# Antibody Fv design against a BrnT family toxin from Acidobacteriota bacterium

Target sequence: MKDVVWNSLKNRSNNSKHGIFFEEASEVFFDLLSLTVTDDKHSWEEKRFITIEETSHGKLIVVFHLETESEIRIFSARKPTKSERLNYEER

Starting Fv, numbered sequentially along each chain: VH: QVQLTESGPGLVAPSQSLSITCTVSGFSLTRNEVHWVRQPPGKGLEWLVVIDDEDDKLYNSALKSRLSISKDNSKSQVFLKMNSLQTDDTAMYYCAREIGSLYWGQGTTLTVSS VL: DIELTQSPATLSVTPGDSVSLSCRASQSISFGVHWYQQKSHESPRLLIKYASRLASGIPSRFSGSGSGTDFTLSINSVETEDFGMYFCQQHHGFSLTFGGGTKLEIK

Modelled complex:
Amino acid sequence: MKDVVWNSLKNRSNNSKHGIFFEEASEVFFDLLSLTVTDDKHSWEEKRFITIEETSHGKLIVVFHLETESEIRIFSARKPTKSERLNYEER
Amino acid sequence: QVQLTESGPGLVAPSQSLSITCTVSGFSLTRNEVHWVRQPPGKGLEWLVVIDDEDDKLYNSALKSRLSISKDNSKSQVFLKMNSLQTDDTAMYYCAREIGSLYWGQGTTLTVSS
Amino acid sequence: DIELTQSPATLSVTPGDSVSLSCRASQSISFGVHWYQQKSHESPRLLIKYASRLASGIPSRFSGSGSGTDFTLSINSVETEDFGMYFCQQHHGFSLTFGGGTKLEIK
């Protein structure tokens, strides 16, 4: 089970810029906590990911994050583009 | 075990400068953020400044002209400097790690008196 | 800056009483306030995170509630080790701010 973490100044800046706190963005990971980033364990292994999912209140957001063996680190979150929303809705 | 320990001069004359060090253990300054907060005797808590894992800083706007913060990641130390001390700068000074909320050091007392 | 107003300033109780401490914000606080306990001559200790989430190792007699601008810390059956100062803290704005505190004292 990976901890979800973030830089607090980036969190506040993200809210100022995009209207989204990382506390809200972290909700997209409640169902994804079983995923593993296994093949890169032998060295420093930070993989960048983009997750598009609904929050607990049904708001669709795009979350940018890194993953290590123990952590999911959020570094940006925003509203989807029209294209991203359409792709999610037609999935 | 996470620990934060503040150290400073204890007593300083007015108009002089303060330098306080926060020595941390149990976490890395390259992945964590540290705040300074002060508490005058018998009074509430006043946030001063934060330095994050990327060396970005944010200061309390009322005190910004007198404050600076820096760190040495290899020594696990965070440094607070405050210029132009006045008697009302007398307080307990804490450093704290932010992990969604604050985890506090033990504090160090500064007395500003002639 | 976001102002936090705590009330009452002092609360005198007998061990075994149940109490509620108020923290009111000048604007809505997304995800609620944090609550800290500070005993005499000690540094603050986290009690409640995000309005209602009990911190690790904190007794279940402590609980938090509230949203928006109004938050409450409750202590069910106060114990002698609970006497001290209680502060709320907001993390919504860029600057952190704290309430003025509530002193919980014996009788």

Every structure and binding outcome here is a computed prediction, not a measurement.

## The heavy-chain loops and their VL neighbours

The first mutant combines VH Asp52 to Gln, VH Lys57 to Leu and VH Glu98 to Asn, and is predicted to bind more weakly than the starting design. Gln52 keeps a hydrogen bond to target Asn7 but leaves target Leu9, while position 57 remains peripheral. Asn98 gives up the glutamate's hydrogen bond to target Ser8 and salt bridge to target Arg12, and the pose shifts. The lost charge pair may contribute. The starting design remains the incumbent, the best so far, on which each mutant is built.

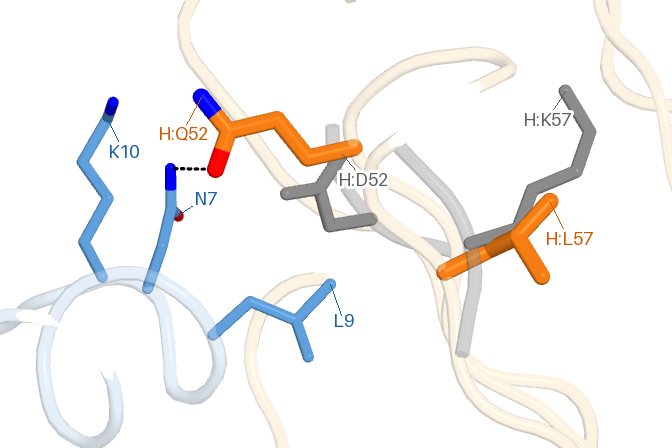
VH Asp52 to Gln and VH Lys57 to Leu, with old side chains in gray, new ones in orange, and target Asn7, Leu9 and Lys10 in blue. Here and below, any dashes link polar atoms that lie close in one sampled model; the discussion ignores those that don't recur across predictions.

Following VH Asp52 to Phe, VH Lys57 to Ala and VL Tyr50 to Asn, predicted binding is greatly impaired. The mutations replace side chains that hydrogen-bond to target Asn7 (Asp52) and Glu23 (Tyr50). The mutant cannot be placed reliably on the target, so there are no new contacts to show which change matters.

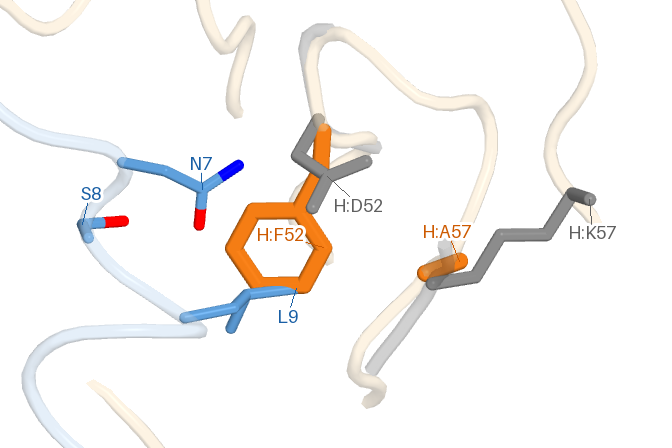
VH Asp52 to Phe and VH Lys57 to Ala, laid onto the earlier pose beside target Asn7, Ser8 and Leu9.

For VH Glu33 to Ser, in CDR-H1, the computed change in binding is a decrease. The glutamate lies against target Asn7 and Ser8 and hydrogen-bonds to both the backbone and side chain of Ser8. The shorter serine bonds only to Asn7. The pose shifts and VL loses contacts with target Arg12, Phe21 and Glu23, suggesting that in this design Glu33 helps seat the whole Fv.

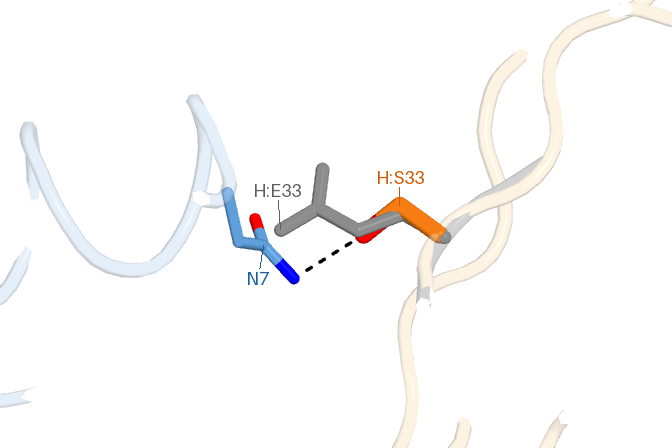
VH Glu33 to Ser near target Asn7, with the old binder laid onto the new pose.

Relative to the incumbent, VH Ile99 to Tyr with VH Gly100 to Asn makes the modelled interaction neither clearly stronger nor weaker. Both CDR-H3 positions start without lasting contacts. Tyr99 hydrogen-bonds to target Asp3 and Glu71, while Asn100 bonds to the target Val4 backbone and rests on Val5 and Trp6. VL contacts with target Ser16, Phe21 and Glu23 disappear, perhaps offsetting these gains. Neither mutation is kept.

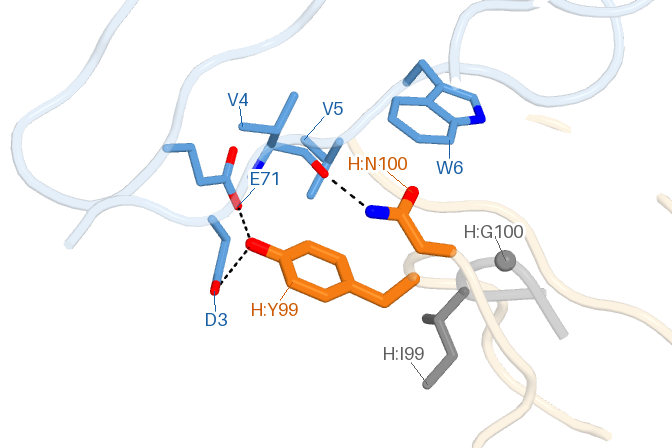
VH Ile99 to Tyr and VH Gly100 to Asn with target Asp3, Val4, Val5, Trp6 and Glu71.

VH Arg31 to Asp, VH Leu58 to Tyr and VL Phe31 to Tyr together appear highly unfavorable to predicted binding. In the incumbent, Arg31 forms a salt bridge with target Glu46, Leu58 covers target Leu9, and Phe31 sits on target Phe21, Glu23 and Glu24. Reversing the charge beside Glu46 could be costly, but no dependable pose emerges to confirm it.

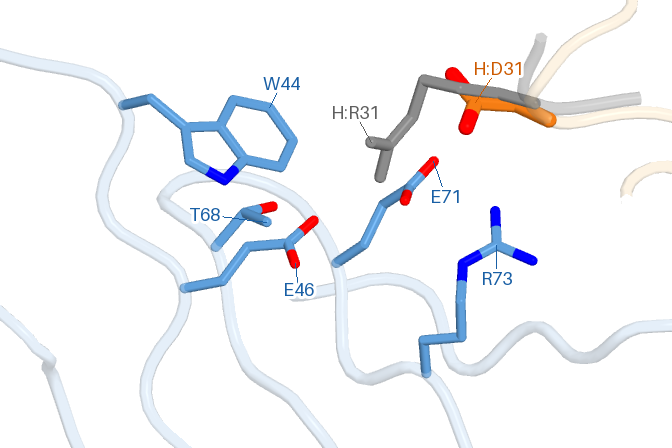
VH Arg31 to Asp, laid onto the earlier pose among target Trp44, Glu46, Thr68, Glu71 and Arg73.

## VL CDR-L1 and the flanking loops

Following VL Phe31 to Ser alone, the complex shows impaired binding in the model. The ring's contacts with target Phe21, Glu23 and Glu24 vanish, serine finds no replacement, and the Fv adopts a different pose. A broad aromatic face probably helps anchor VL on this patch.

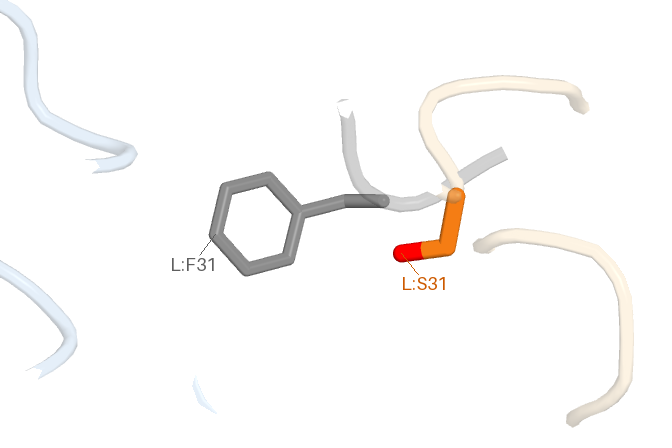
VL Phe31 to Ser, with the old binder laid onto the new pose and no target residue close enough to draw.

For VH Glu54 to Asp with VL Phe94 to Asp, there is essentially no computed change in binding. The shorter acid at 54 preserves the salt bridge to target Lys10. In CDR-L3, Asp94 trades the ring's packing on target Arg12, Ser13 and Ser16 for a backbone hydrogen bond to Arg12. That packing therefore seems dispensable, and the incumbent stays.

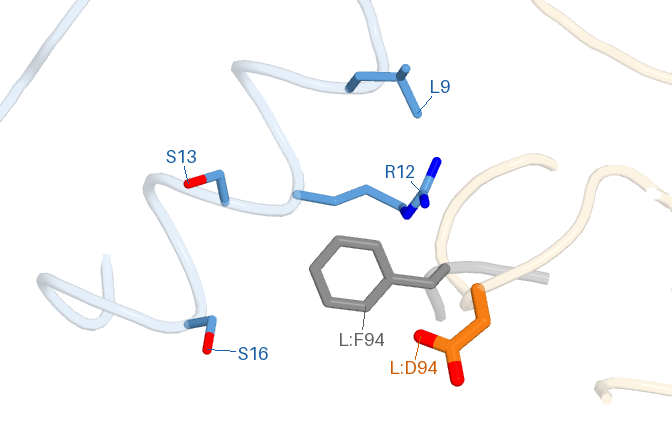
VL Phe94 to Asp beside target Leu9, Arg12, Ser13 and Ser16.

## The target's strands and adjoining helix

Relative to the incumbent, VH Asn32 to Asp with VH Gly100 to Asn makes the predicted interaction stronger. Neither original residue holds a consistent contact. Asp32 now forms a salt bridge with target Arg73, and the Asn100 amide hydrogen-bonds to the backbone of target Val4 and Trp6. Asn100 brought no net gain alongside Tyr99, so the new charge pair may matter, although neither mutation is tested alone. This mutant becomes the incumbent.

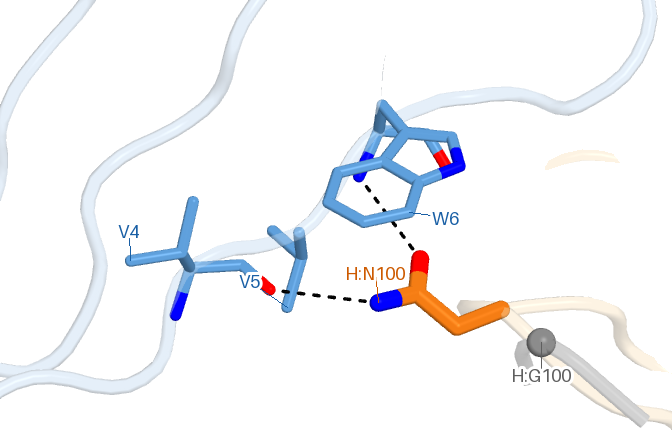
VH Gly100 to Asn beside target Val4, Val5 and Trp6.

It seems from the prediction that VH Glu54 to Tyr with VH Leu58 to Met, both in CDR-H2, is very unfavorable to binding. Tyr54 rests on target Lys10, which the glutamate only grazes in this incumbent, and Met58 covers target Leu9 as leucine does. VL His92 loses a hydrogen bond to target Glu23. These modest differences do not explain so large a drop.

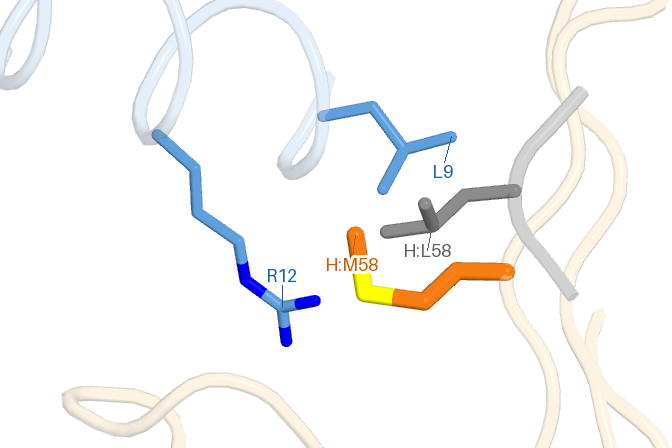
VH Leu58 to Met beside target Leu9 and Arg12.

## Where VH and VL meet the target helices

Following VL Tyr50 to Trp and VL Gly93 to Leu, modelled binding is impaired. Tyr50, in CDR-L2, packs against target Glu23 and hydrogen-bonds to it, whereas tryptophan lacks the hydroxyl and lies against target Trp6 instead. Leu93 reaches target Phe21, but nearby VL His91 loses its backbone hydrogen bond to target Arg12. The added nonpolar contact apparently does not repay the lost polar ones.

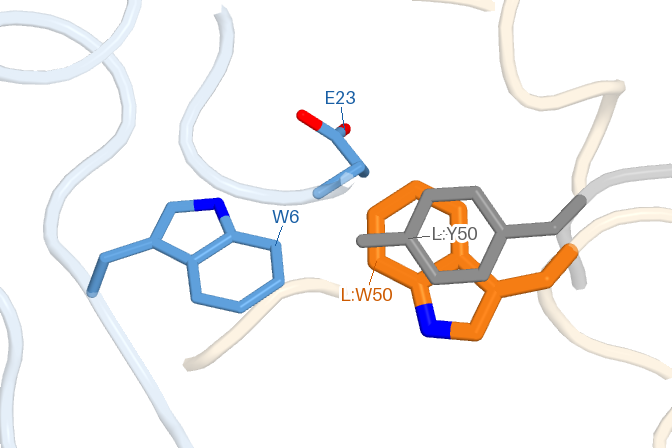
VL Tyr50 to Trp with target Trp6 and Glu23.

For VH Asp52 to Tyr, VH Glu98 to Asp and VL Phe31 to Asn, the predicted change in binding is a large decrease. Tyr52 still touches target Leu9, but Asp98, one carbon shorter than glutamate, loses the hydrogen bond to target Ser8. Asn31 lets go of the target Phe21 patch, and the pose shifts. Since removing that ring was already harmful alone, it probably accounts for part of the loss.

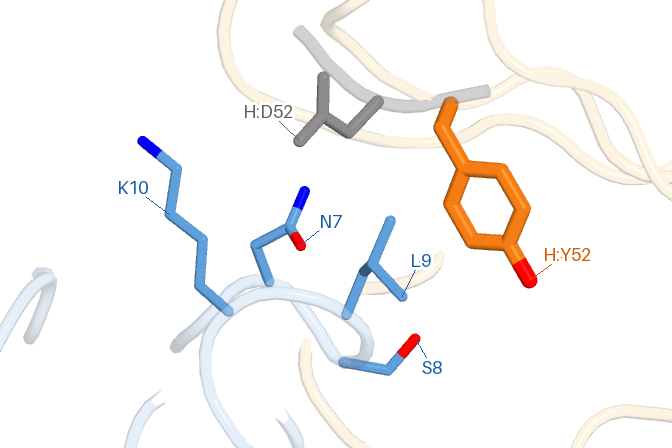
VH Asp52 to Tyr beside target Asn7, Ser8, Leu9 and Lys10.

Relative to the incumbent, the combination of VH Glu33 to Ser, VL His92 to Tyr and VL Phe94 to Asp makes the computed interaction stronger. Tyr92 keeps histidine's contact with target Phe21 and hydrogen bond to Glu23, and adds packing on Glu23. Asp94 makes a backbone hydrogen bond to target Arg12, where Phe94 had ceased to make lasting contact. Ser33 gives up the hydrogen bonds to target Ser8 and Leu9. It was harmful alone in the starting design, so it may simply be tolerated here. All three mutations carry forward.

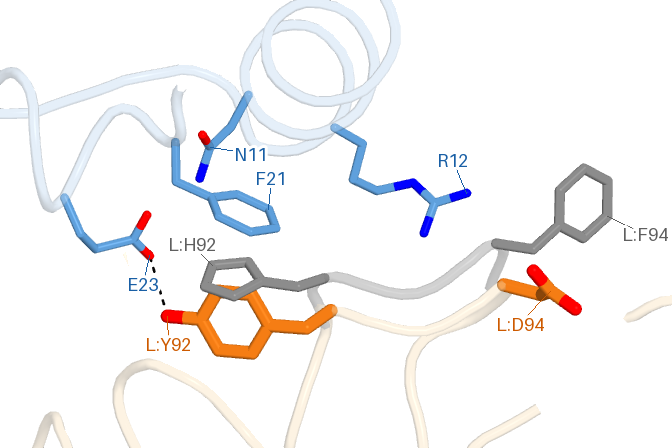
VL His92 to Tyr and VL Phe94 to Asp with target Asn11, Arg12, Phe21 and Glu23.

VH Arg31 to Tyr with VH Asp52 to Thr appears strongly unfavorable to modelled binding. Tyr31 retains the backbone hydrogen bond to target Arg73, removes a positive charge close to it, and packs on it and target Leu66. Thr52 stays on target Leu9 but cannot keep the salt bridge that Asp52 now makes with target Lys10, and VH Leu58 slips off Leu9. The weakened hold on this helix may outweigh the new packing.

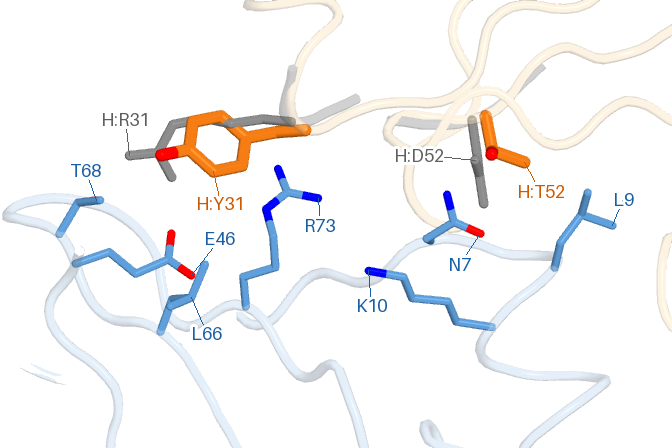
VH Arg31 to Tyr and VH Asp52 to Thr with target Asn7, Leu9, Lys10, Glu46, Leu66 and Arg73.

Following VL Phe31 to Ser, now in the incumbent that carries VL Tyr92, predicted binding is impaired. Contact with target Phe21 and Glu23 is again lost at this position. Gains elsewhere, including a salt bridge from VL Asp94 to target Arg12, do not compensate. The same result in two backgrounds suggests that Phe31 is an anchor in its own right.

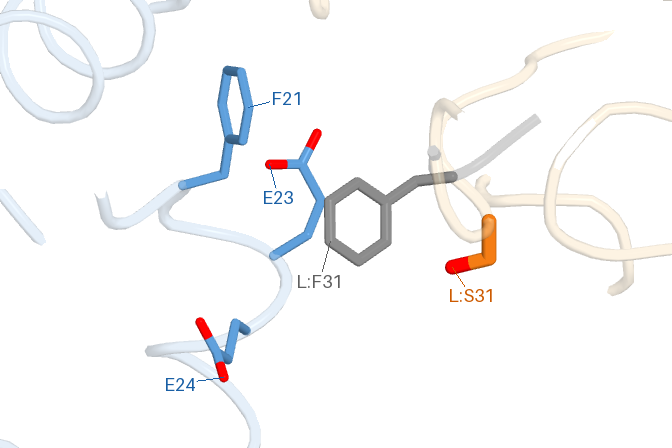
VL Phe31 to Ser beside target Phe21, Glu23 and Glu24.

## The CDR-H3 and CDR-L3 loops and their surroundings

For VH Asn100 to Leu, computed binding shows no appreciable change. Leucine keeps the packing on target Val5 and Trp6 but cannot hydrogen-bond to the Val4 and Trp6 backbone, while VL Tyr50 gains a hydrogen bond to target Glu23. Filling this space may matter more than the amide's bonds. The incumbent keeps Asn100.

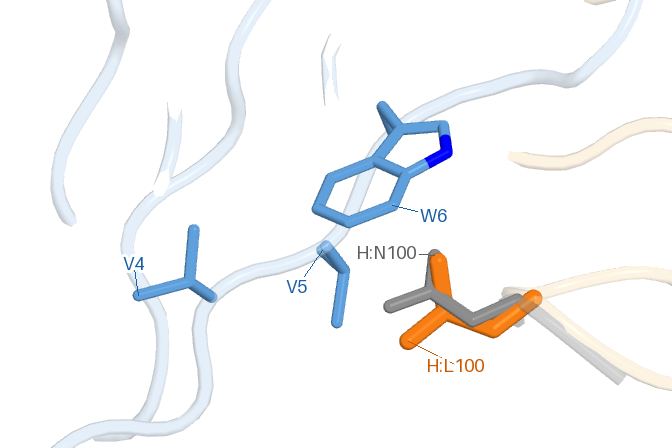
VH Asn100 to Leu against target Val4, Val5 and Trp6.

Relative to the incumbent, the combination of VH Leu58 to Pro, VL Ser30 to Gly and VL Asp94 to Ile makes the predicted interaction much weaker. Pro58 still touches target Leu9, Ile94 keeps the backbone bond to target Arg12, and Gly30 loses only a glancing contact with target Phe21. However, the pose shifts, VH Val50 leaves Leu9, and VH Asp52 loses its salt bridge to target Lys10. Proline may distort the CDR-H2 backbone, though its effect is not isolated.

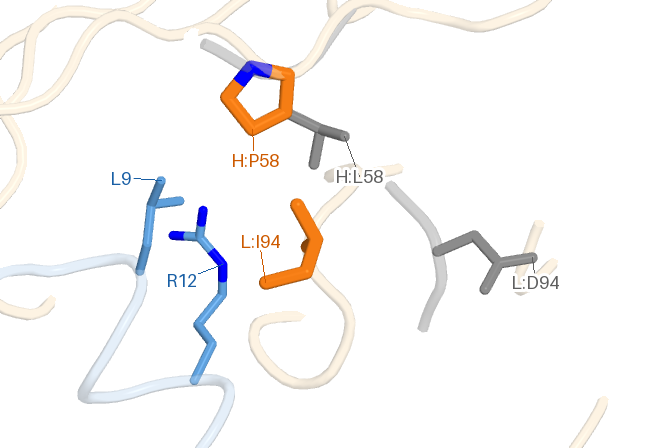
VL Asp94 to Ile and VH Leu58 to Pro near target Leu9 and Arg12, with the old binder laid onto the new pose.

It seems from the model that VL His91 to Glu is favorable to binding. Histidine hydrogen-bonds to target Ser8 and lies against Arg12. Glu91 instead makes a backbone hydrogen bond to Arg12, as VL Asp94 loses its own, and VH Glu98 gains contacts with target Asn7 and the Ser8 backbone. The acid sits near the like charge of target Glu23 and forms no salt bridge, so the benefit may come partly from better seating of CDR-H3. This mutant becomes the incumbent.

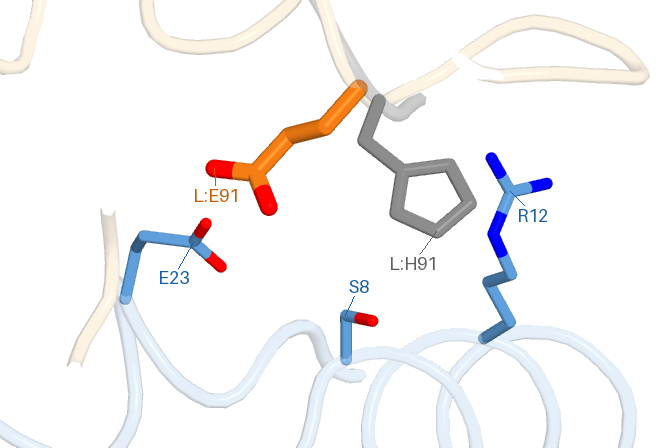
VL His91 to Glu with target Ser8, Arg12 and Glu23.

Following VH Leu58 to Asn and VH Asn100 to Ser, predicted binding is severely impaired. Leu58 packs against target Leu9 and Arg12, which the polar asparagine merely brushes. Ser100 hydrogen-bonds to the target Trp6 backbone but loses the Val4 bond and the packing on Val5 and Trp6. VL Glu91 also loses its bond to Arg12. Reduced packing at both sites is a plausible cause.

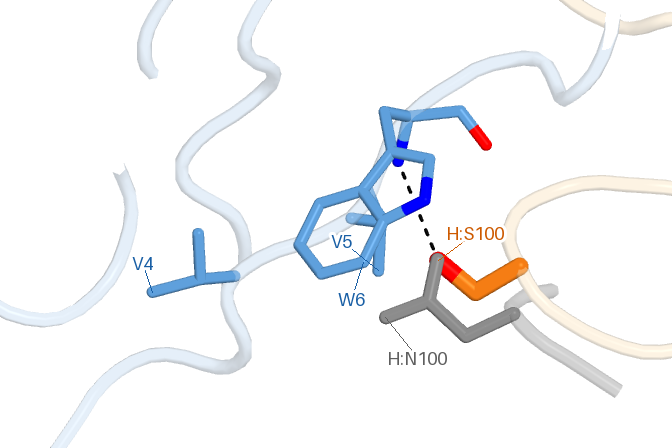
VH Asn100 to Ser beside target Val4, Val5 and Trp6.

## The resulting interface

The best design is the VL Glu91 mutant, which also carries VH Asp32, Ser33 and Asn100 and VL Tyr92 and Asp94. It has a confidently modelled interface and is predicted to bind far better than the starting Fv.

Final sequence: VH: QVQLTESGPGLVAPSQSLSITCTVSGFSLTRDSVHWVRQPPGKGLEWLVVIDDEDDKLYNSALKSRLSISKDNSKSQVFLKMNSLQTDDTAMYYCAREINSLYWGQGTTLTVSS VL: DIELTQSPATLSVTPGDSVSLSCRASQSISFGVHWYQQKSHESPRLLIKYASRLASGIPSRFSGSGSGTDFTLSINSVETEDFGMYFCQQEYGDSLTFGGGTKLEIK

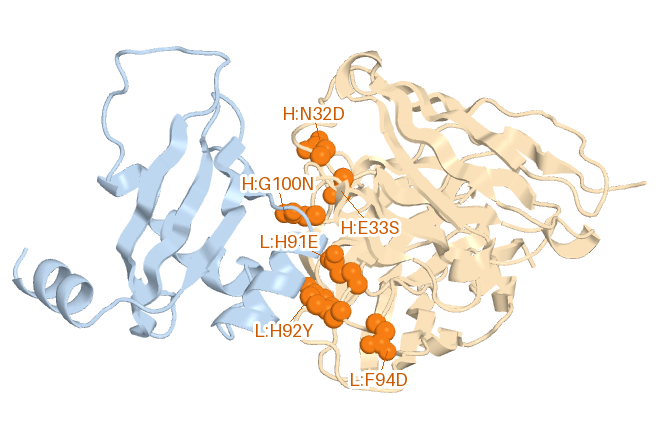
The final complex, with the target in pale blue, the binder in pale orange and side chains that differ from the start as orange spheres.

The predictions favor aromatic cover over target Phe21 and Glu23, supplied by VL Phe31, Tyr92 and Tyr50. Phe31 has the firmest support, because serine there lowers predicted binding in two separate backgrounds.

On the helix bearing target Ser8 to Arg12, they favor nonpolar contact with Leu9 from VH Val50 and Leu58, and acids facing Lys10 at VH 52, 53 and 54. VH Glu98 has the reach to hydrogen-bond to Ser8. Target Arg12 is held by the CDR-L3 backbone, where glutamate is preferred to histidine at VL 91.

Along the target's strands and neighbouring loops, the favored design pairs opposite charges: VH Asp32 with target Arg73, VH Arg97 with target Glu71, and VH Arg31 with target Glu46. VH 100 appears to need a mid-sized side chain against target Val5 and Trp6, with asparagine and leucine performing alike.

The predictions argue against small polar residues at VL 31. They also discourage replacing VH Arg31, Asp52, Leu58 or Glu98, or VL Tyr50: every mutant that does so fares worse, although each carries other mutations too. Extra contacts in one loop are not reliably helpful when another loop loses its hold.